Designing an antibody Fv against NusA

The target is the probable transcription termination protein NusA from Halococcus morrhuae: MRVTLSDTALRHIALFEDVTGASAVDCLVDDDRVCFLVATGEMSDAIGPDGTTVEQVEERLDKRVSLVENADTAELFVANALAPAVVHNVTISENASTVAYAEVDRADTGVAIGRDGETIETARRLAERQFDIDDIELA

The starting Fv, with heavy (H:) and light (L:) chains each numbered sequentially: VH: EVQLVQSGAEVKKPGSSVKVSCKASGGTFSRYAIGWVRQAPGQGLEWMGGIIPILGRADYAQKFQGRVTITADESTTTAYMELSGLTSDDTAVYYCARDRYGSGFDYWGQGTTVTVSS VL: EIVLTQSPDFQSVTPKEKVTITCRASQRIGSYLHWYQQKPDQPPKLLIKYASQSISGVPSRFSGSGSGTDFTLTINGLEAEDAGTYYCHQSYSLPWTFGPGTKVDIK

Predicted complex (target, then binder):
């Protein structure tokens, strides 16, 4: 299923691809940050040596940038979206709603949530858009 | 080789309309935006609007909203700009130009001179 | 609507000297700014995209810098064929807008 991209998201994706040489399949745009969903296998191109390539994207956008690696399965996708938190397992429940239960290493629960909940909320937004997952719960 | 070829010069009366064509070749028509930029004699460049053919979406500068219509025909790889209610202030060279979602206009048509004389 | 201003309006420059053209945006636009050269009776030609990114086939004497609201196009060692009018263009938000242009002549 293709996601709908806003004009701003399309412009940011074009800039991202031109600077990094990597492909983005989705882009979340907020007032002070942008998140790119990077095509599978292209994270190293997007980040660049010592993070210098993604830093160039941040400078040109004048916004903080985060990257999530795309995946073909909902389980791997959710694990990728919570990186760098260590995720031991993801279980998808498809009852009245679709919920991903992510078993995160105890030491990494804070990392999975992120500052002001940014990581978990970004993961929820991407998972909903890409896999129709209604929520992500940390176990 | 990407090339944009525009229709020929036109002389128009005030109050009439003009429709300028822009035929693209040598690239993927539907994947690029086509923008329309005009230049009055001795003046700077003015963006009028543009279209992304695969989306069928056109956007217009507010100054031209209601007078300009931008369309694209994928089967002929041709974009069109129609400007109505012409006045002498619309005398200009009209350019089409190709763009990848705001990366800058990398290929331009040769320009179409439209002269509006009373 | 984002207004771009350029400075100077006009420059007459001795060959081989450095030319500096500035563009200022009425709000922050990141690096969504592009530079064009236009010679008489020709369409514009893209010189620099995204404020500082070079274009294949454009001489290396052309460079761009800046982000946010203040941008600079530099011609490091002006040549006779560089005479023309230079425009900045923002693609940060619709409607897209151009600066008023800077005319560069050979002294």
């Amino acid at each position: 299923m293709r996601v709908t991209l806003s004009d701003t998201a399309l412009r940011h994706i074009a800039l991202f691809e031109d600077v990094t040489g990597a492909s983005a399949v989705d882009c979340l745009v907020d007032d002070d940050r942008v998140c790119f969903l990077v095509a599978t296998g292209e994270m190293s191109d997007a980040i660049g040596p010592d993070g210098t390539t993604v830093e160039q994207v941040e400078e040109r956008l004048d916004k903080r940038v985060s990257l999530v690696e795309n995946a073909d399965t909902a389980e791997l996708f959710v694990a990728n979206a919570l990186a760098p938190a260590v995720v031991h397992n993801v279980t998808i429940s498809e009852n009245a709603s679709t919920v991903a239960y992510a078993e995160v290493d105890r030491a990494d629960t804070g990392v999975a949530i992120g500052r002001d909940g940014e990581t978990i909320e970004t993961a929820r937004r991407l998972a909903e858009r890409q896999f129709d997952i209604d929520d992500i719960e940390l176990a | 080789e990407v090339q944009l070829v525009q229709s020929g010069a036109e002389v128009k009366k005030p109050g009439s309309s003009v429709k300028v064509s822009c035929k693209a070749s040598g690239g993927t028509f539907s994947r690029y935006a086509i923008g329309w930029v005009r230049q009055a004699p001795g003046q700077g460049l003015e963006w009028m609007g543009g279209i992304i053919p695969i989306l069928g979406r056109a956007d217009y500068a507010q100054k031209f909203q209601g007078r300009v219509t931008i369309t694209a025909d994928e089967s002929t790889t041709t974009a069109y700009m129609e400007l109505s209610g012409l006045t002498s202030d619309d005398t200009a060279v009209y350019y089409c130009a190709r763009d990848r979602y705001g990366s800058g206009f990398d290929y331009w048509g040769q320009g179409t001179t439209v002269t509006v004389s009373s | 609507e984002i207004v771009l201003t350029q400075s100077p309006d006009f420059q007459s420059v001795t060959p081989k000297e450095k030319v500096t053209i500035t563009c200022r945006a009425s709000q922050r636009i990141g690096s969504y700014l592009h530079w064009y050269q236009q010679k008489p009776d020709q369409p514009p030609k893209l010189l620099i995209k995204y404020a500082s990114q070079s274009i294949s086939g454009v001489p290396s004497r052309f460079s761009g810098s800046g982000s946010g609201t203040d941008f600079t196009l530099t011609i490091n060692g002006l040549e006779a064929e560089d005479a023309g009018t230079y425009y900045c263009h923002q693609s940060y938000s619709l409607p897209w807008t151009f600066g008023p242009g800077t005319k560069v002549d050979i002294k």

All structures and binding outcomes here are computed predictions, not measurements.

Would dropping H:p.Arg100Tyr/L:p.Leu94His from the panel mean missing a better binder?

Result: No, predicted binding is equally poor, though this mutant becomes the baseline for further swaps. CDR-H3 trades a positive charge for an aromatic ring and CDR-L3 gains a polar side chain. Neither design docks reliably, so contacts cannot be compared.

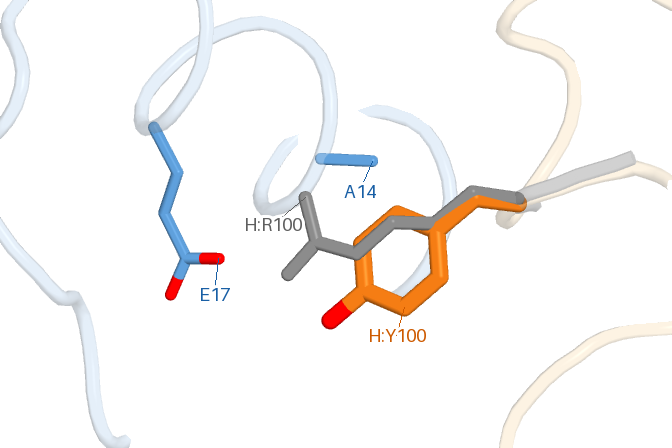
H:p.Arg100Tyr with target Ala14 and Glu17, showing the old side chain in gray, the new in orange and target residues in blue. Only one of the repeated predictions is pictured each time, with dashes for its possible hydrogen bonds; some don't hold up in repeat predictions, and the text doesn't count them.

Is the L:p.Ser93Asp mutant worth pursuing?

Result: Yes, it is predicted to bind better and becomes the baseline. The Fv now settles into a defined position, with L:Asp93 of CDR-L3 grazing target Arg11. Charge attraction plausibly helps, although the contact is slight.

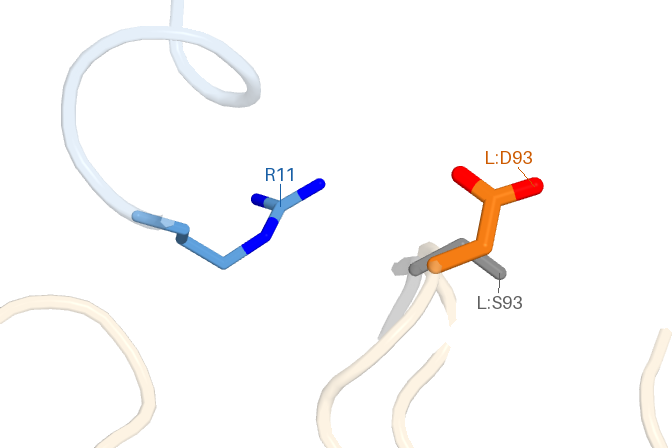
L:p.Ser93Asp with target Arg11.

Does L:p.Asp93Glu/L:p.His94Leu tend to improve or spoil binding?

Result: It tends to spoil predicted binding, so the baseline stays. L:Asp93 grazes target Arg11, and L:His94 brushes target Asp7 and Arg11, whereas the mutant has no dependable placement. Hydrophobic leucine may suit this charged patch poorly, but this comparison cannot separate the swaps.

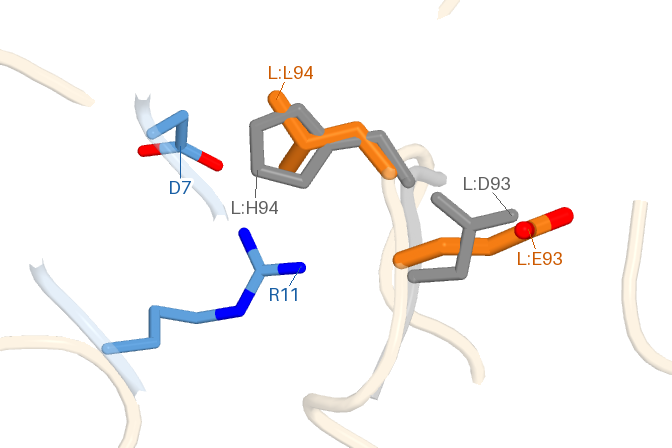
L:p.Asp93Glu/L:p.His94Leu with target Asp7 and Arg11.

Could L:p.Gln53Tyr/L:p.Asp93Ser/L:p.His94Leu boost affinity?

Result: No, modelled binding falls and the baseline stands. Before the swaps, L:Gln53 of CDR-L2 hydrogen-bonds to target Asp18 and rests against target Arg60; afterwards, docking is uncertain. Removing the helpful L:Asp93 could be explanation enough, so the tyrosine's own effect is unknown.

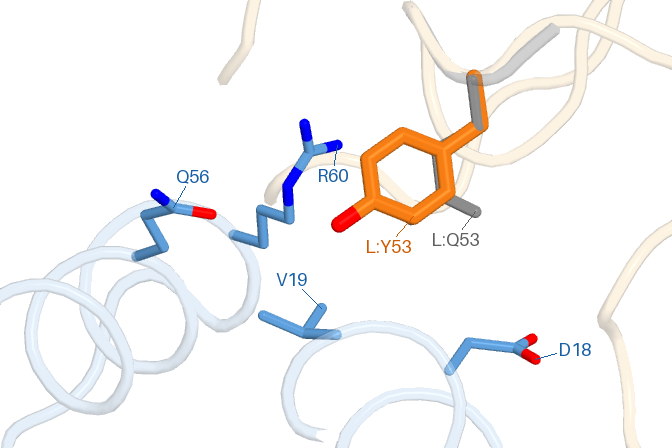
L:p.Gln53Tyr with target Asp18, Val19, Gln56 and Arg60.

What verdict does H:p.Gly50Tyr/L:p.His94Thr/L:p.Trp96Tyr earn?

Result: Favourable; predicted binding rises greatly, and all three swaps are kept. In CDR-H2, H:Tyr50 hydrogen-bonds to target Asp7, where glycine has no lasting contact. In CDR-L3, L:Tyr96 lies against target Arg11, which tryptophan only skims, while L:Thr94 keeps histidine's light contact with Arg11 but not with Asp7.

Elsewhere, H:Arg57 gains a hydrogen bond to the backbone of target Leu5, and L:Asp93 forms a salt bridge with target Arg11. Together the swaps seem to seat both chains better on the helix carrying Asp7 and Arg11.

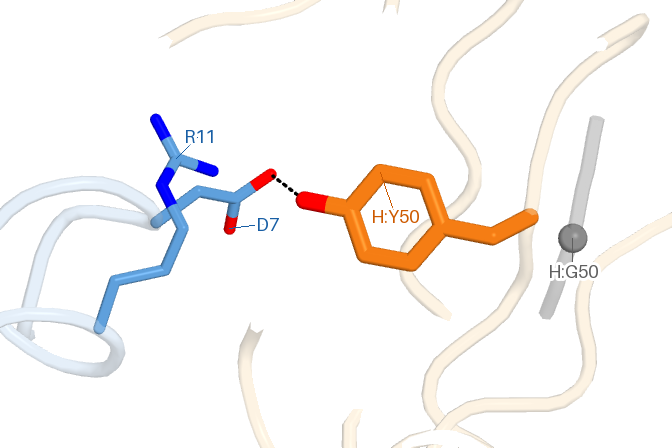
H:p.Gly50Tyr with target Asp7 and Arg11.

Would leaving out H:p.Tyr50Gly/L:p.Thr94Leu/L:p.Tyr96Trp mean missing a better binder?

Result: No, computed binding declines steeply and the baseline holds. Reliable docking disappears, along with the tyrosines that hydrogen-bond to target Asp7 and press on target Arg11. This mutant differs from the previous baseline, which does dock, only in having L:Leu94 instead of histidine, suggesting that leucine is itself a liability here.

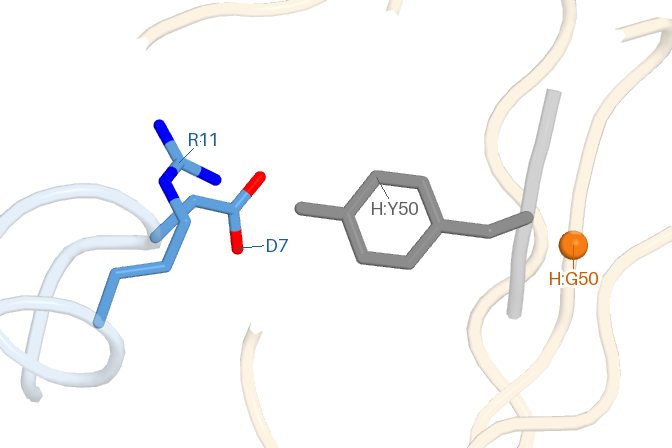
H:p.Tyr50Gly with target Asp7 and Arg11.

Is H:p.Leu55Met/L:p.Ser31Glu/L:p.Tyr92Asp worth pursuing?

Result: No, it is predicted to bind far worse and is set aside. In the baseline, H:Leu55 of CDR-H2 brushes target Leu10, L:Ser31 of CDR-L1 nestles against target Arg60 with a hydrogen bond between their backbones, and the L:Tyr92 backbone hydrogen-bonds to target Arg11. The mutant finds no clear placement. Acids near arginines look attractive, but backbone bonds depend on loop shape, which these swaps may disturb. No single swap can be blamed.

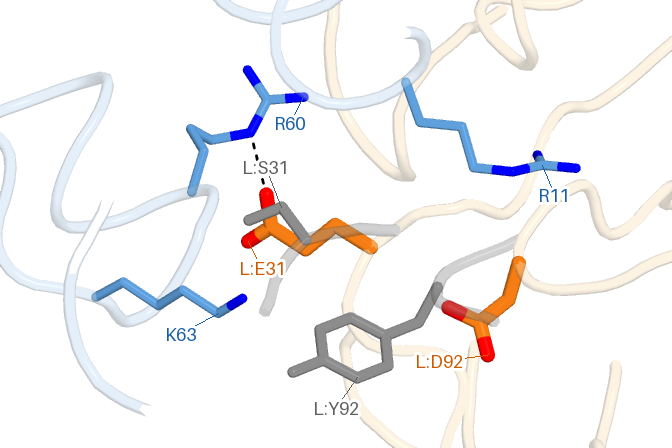
L:p.Ser31Glu/L:p.Tyr92Asp with target Arg11, Arg60 and Lys63.

Does H:p.Tyr50Arg/L:p.Ser52Asp/L:p.Thr94Leu improve or spoil binding?

Result: It spoils predicted binding severely, leaving the baseline in place. Docking becomes unreliable, taking with it the H:Tyr50 bond to target Asp7 and the faint contacts of L:Ser52 with target Arg60 and L:Thr94 with target Arg11. The new arginine could pair with Asp7 but might be repelled by Arg11; L:Leu94 is another suspect.

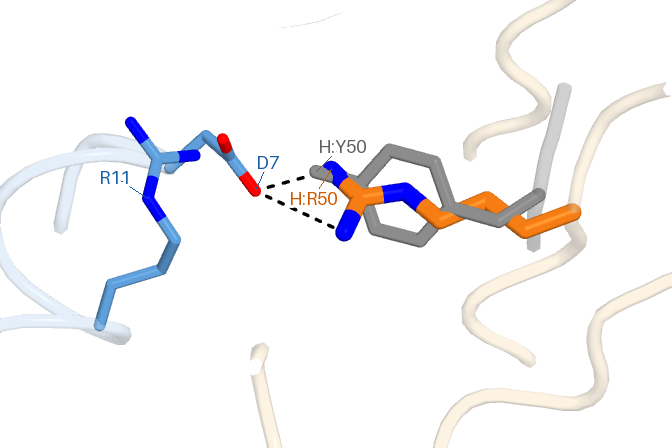
H:p.Tyr50Arg with target Asp7 and Arg11.

Could H:p.Ala33Asn/H:p.Asp59Tyr/L:p.Ser52Asp/L:p.His89Gln boost affinity?

Result: Yes, modelled binding improves, and all four swaps enter the baseline. In CDR-H2, H:Asp59 holds a negative charge near target Asp7, whereas neutral H:Tyr59 packs against it. In CDR-L2, L:Asp52 turns a faint contact with target Arg60 into a salt bridge. Better charge matching probably explains the gain, since H:33 and L:89 make no lasting target contact before or after.

Meanwhile, H:Tyr50 moves its hydrogen bond from target Asp7 to Arg11, and H:Ile52 and H:Leu55 settle against target Asp7 and Leu10, respectively. H:Arg57 loses its links to target Leu5 and Asp7.

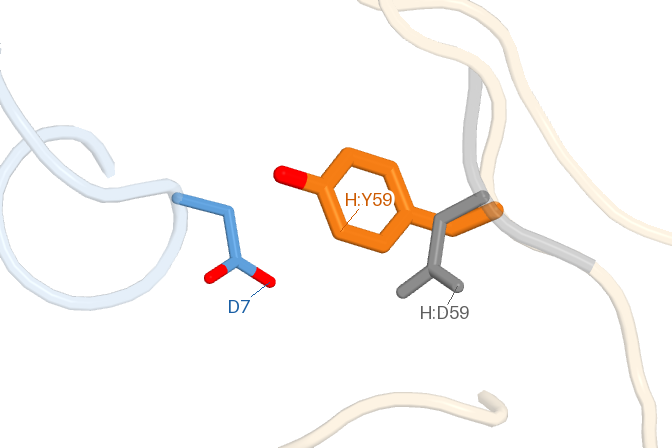
H:p.Asp59Tyr with target Asp7.

What is the verdict on H:p.Gly27Tyr/H:p.Ala58Thr/L:p.Asp93Glu?

Result: Neutral; predicted binding is about flat and the baseline stays. Neither heavy-chain position engages the target before or after, and the longer L:Glu93 reduces the salt bridge with target Arg11 to a glancing contact. H:Arg57 regains its links and H:Tyr50 switches back to target Asp7, while the H:Ile52 and H:Leu55 packing goes. These gains and losses may cancel.

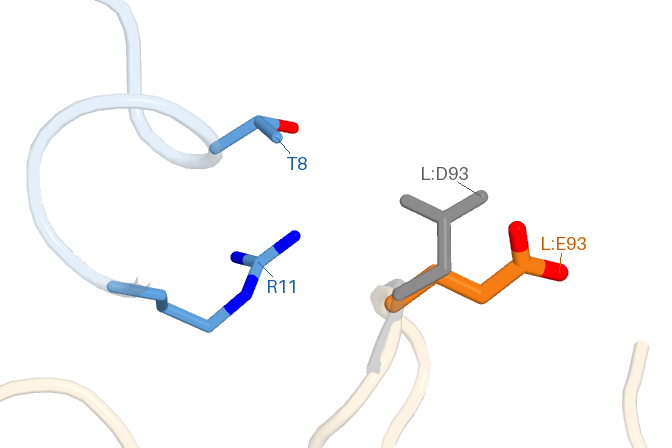
L:p.Asp93Glu with target Thr8 and Arg11.

Would dropping L:p.Gln53Lys mean missing a better binder?

Result: No, it is expected to bind about the same and is not kept. Lysine replaces glutamine's hydrogen bond to target Asp18 with packing and a salt bridge, but also brings positive charge near target Arg60. That repulsion plausibly offsets the attraction.

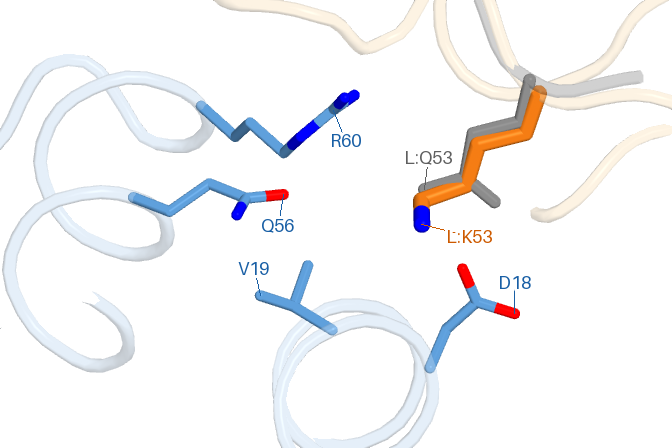
L:p.Gln53Lys with target Asp18, Val19, Gln56 and Arg60.

Is the H:p.Tyr59Arg mutant worth pursuing?

Result: Yes, it is predicted to bind better and becomes the baseline. Arginine keeps tyrosine's packing against target Asp7 and adds a salt bridge. H:Arg57 recovers its own bridge to Asp7 and its bond to the target Leu5 backbone, and H:Tyr50 shifts from target Arg11 to Asp7. Surrounding this acid with partners apparently outweighs the lost packing of H:Ile52 and H:Leu55.

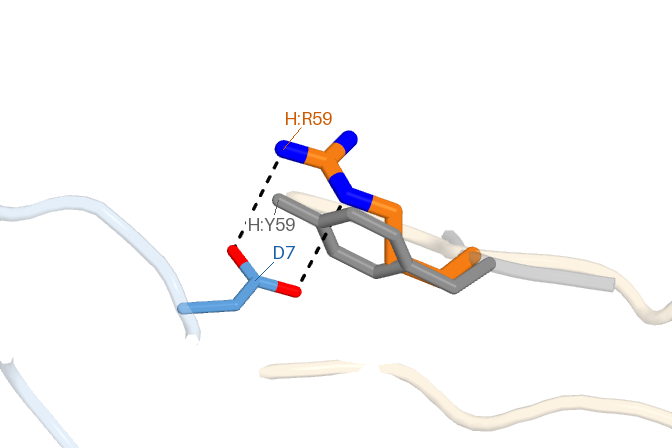
H:p.Tyr59Arg with target Asp7.

Does H:p.Gly27Tyr/H:p.Asn33Thr/L:p.Asp93Glu tend to improve or spoil binding?

Result: It seems to do neither in the predictions, so the baseline remains. Both CDR-H1 positions still lack stable target contacts. L:Glu93 gives up the salt bridge and only grazes target Arg11, perhaps compensated by a new hydrogen bond from H:Tyr100 to target Glu17.

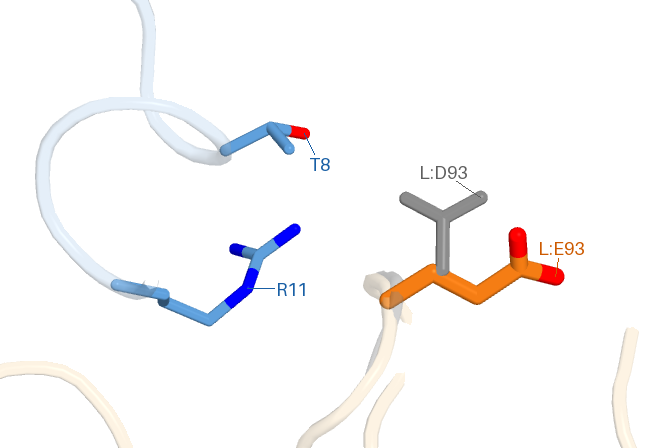
L:p.Asp93Glu with target Thr8 and Arg11.

Could L:p.Gly30Asp/L:p.Gln53Asn/L:p.Ser91Arg boost affinity?

Result: No, computed binding drops sharply and the swaps are discarded. In the baseline, L:Gly30 skims target Arg60, Leu61 and Asp62, L:Gln53 hydrogen-bonds to target Asp18, and the L:Ser91 backbone bonds to target Arg11. The mutant has no trustworthy placement. Aspartate might repel Asp62, asparagine might fall short of Asp18, and arginine might crowd or repel Arg11, but these possibilities cannot be separated.

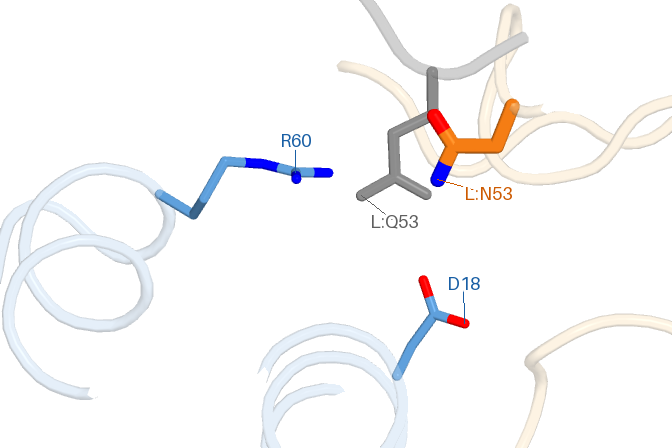
L:p.Gln53Asn with target Asp18 and Arg60.

The best design is the baseline reached with H:p.Tyr59Arg. Relative to the start, it carries H:Asn33, H:Tyr50, H:Arg59, H:Tyr100, L:Asp52, L:Gln89, L:Asp93, L:Thr94 and L:Tyr96. It is predicted to bind far better, through a confidently modelled interface.

Its sequence is: VH: EVQLVQSGAEVKKPGSSVKVSCKASGGTFSRYNIGWVRQAPGQGLEWMGYIIPILGRARYAQKFQGRVTITADESTTTAYMELSGLTSDDTAVYYCARDYYGSGFDYWGQGTTVTVSS VL: EIVLTQSPDFQSVTPKEKVTITCRASQRIGSYLHWYQQKPDQPPKLLIKYADQSISGVPSRFSGSGSGTDFTLTINGLEAEDAGTYYCQQSYDTPYTFGPGTKVDIK

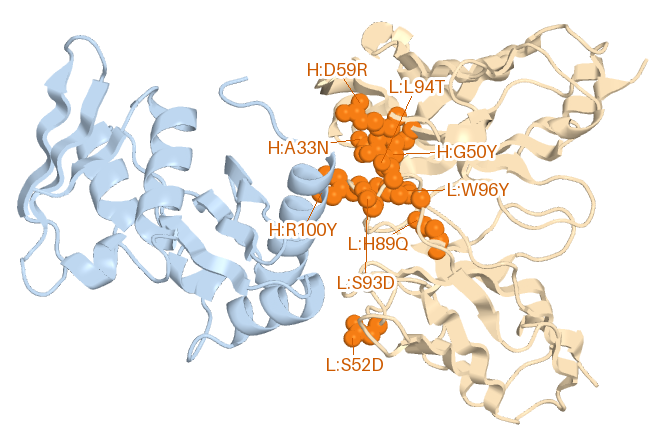
The final complex, with the target pale blue, the binder pale orange and side chains that differ from the start as orange spheres.

Against this target, the predictions favour matching charges patch by patch. Target Asp7 suits positive side chains at H:57 and H:59 and a tyrosine hydroxyl at H:50. Target Arg11 suits an acid at L:93, aromatic packing from L:Tyr96 and backbone bonds from L:Ser91 and L:Tyr92. Target Arg60 pairs with L:Asp52 and the small L:Ser31, target Asp18 with L:Lys49 and L:Gln53, and target Asp62 with L:Arg28. Tyrosines cover the helical surface: H:Tyr100 on target Ala14, H:Tyr101 on target Leu10, and L:Tyr32 and L:Tyr50 around target Leu15.

The predictions argue against leucine at L:94 and an acid at H:59, and show no gain from lysine at L:53. Less certainly, because the swaps come in groups, they discourage replacing H:Tyr50 with glycine or arginine, or adding charges at L:30, L:31, L:91 and L:92, where the loops lie close to the target.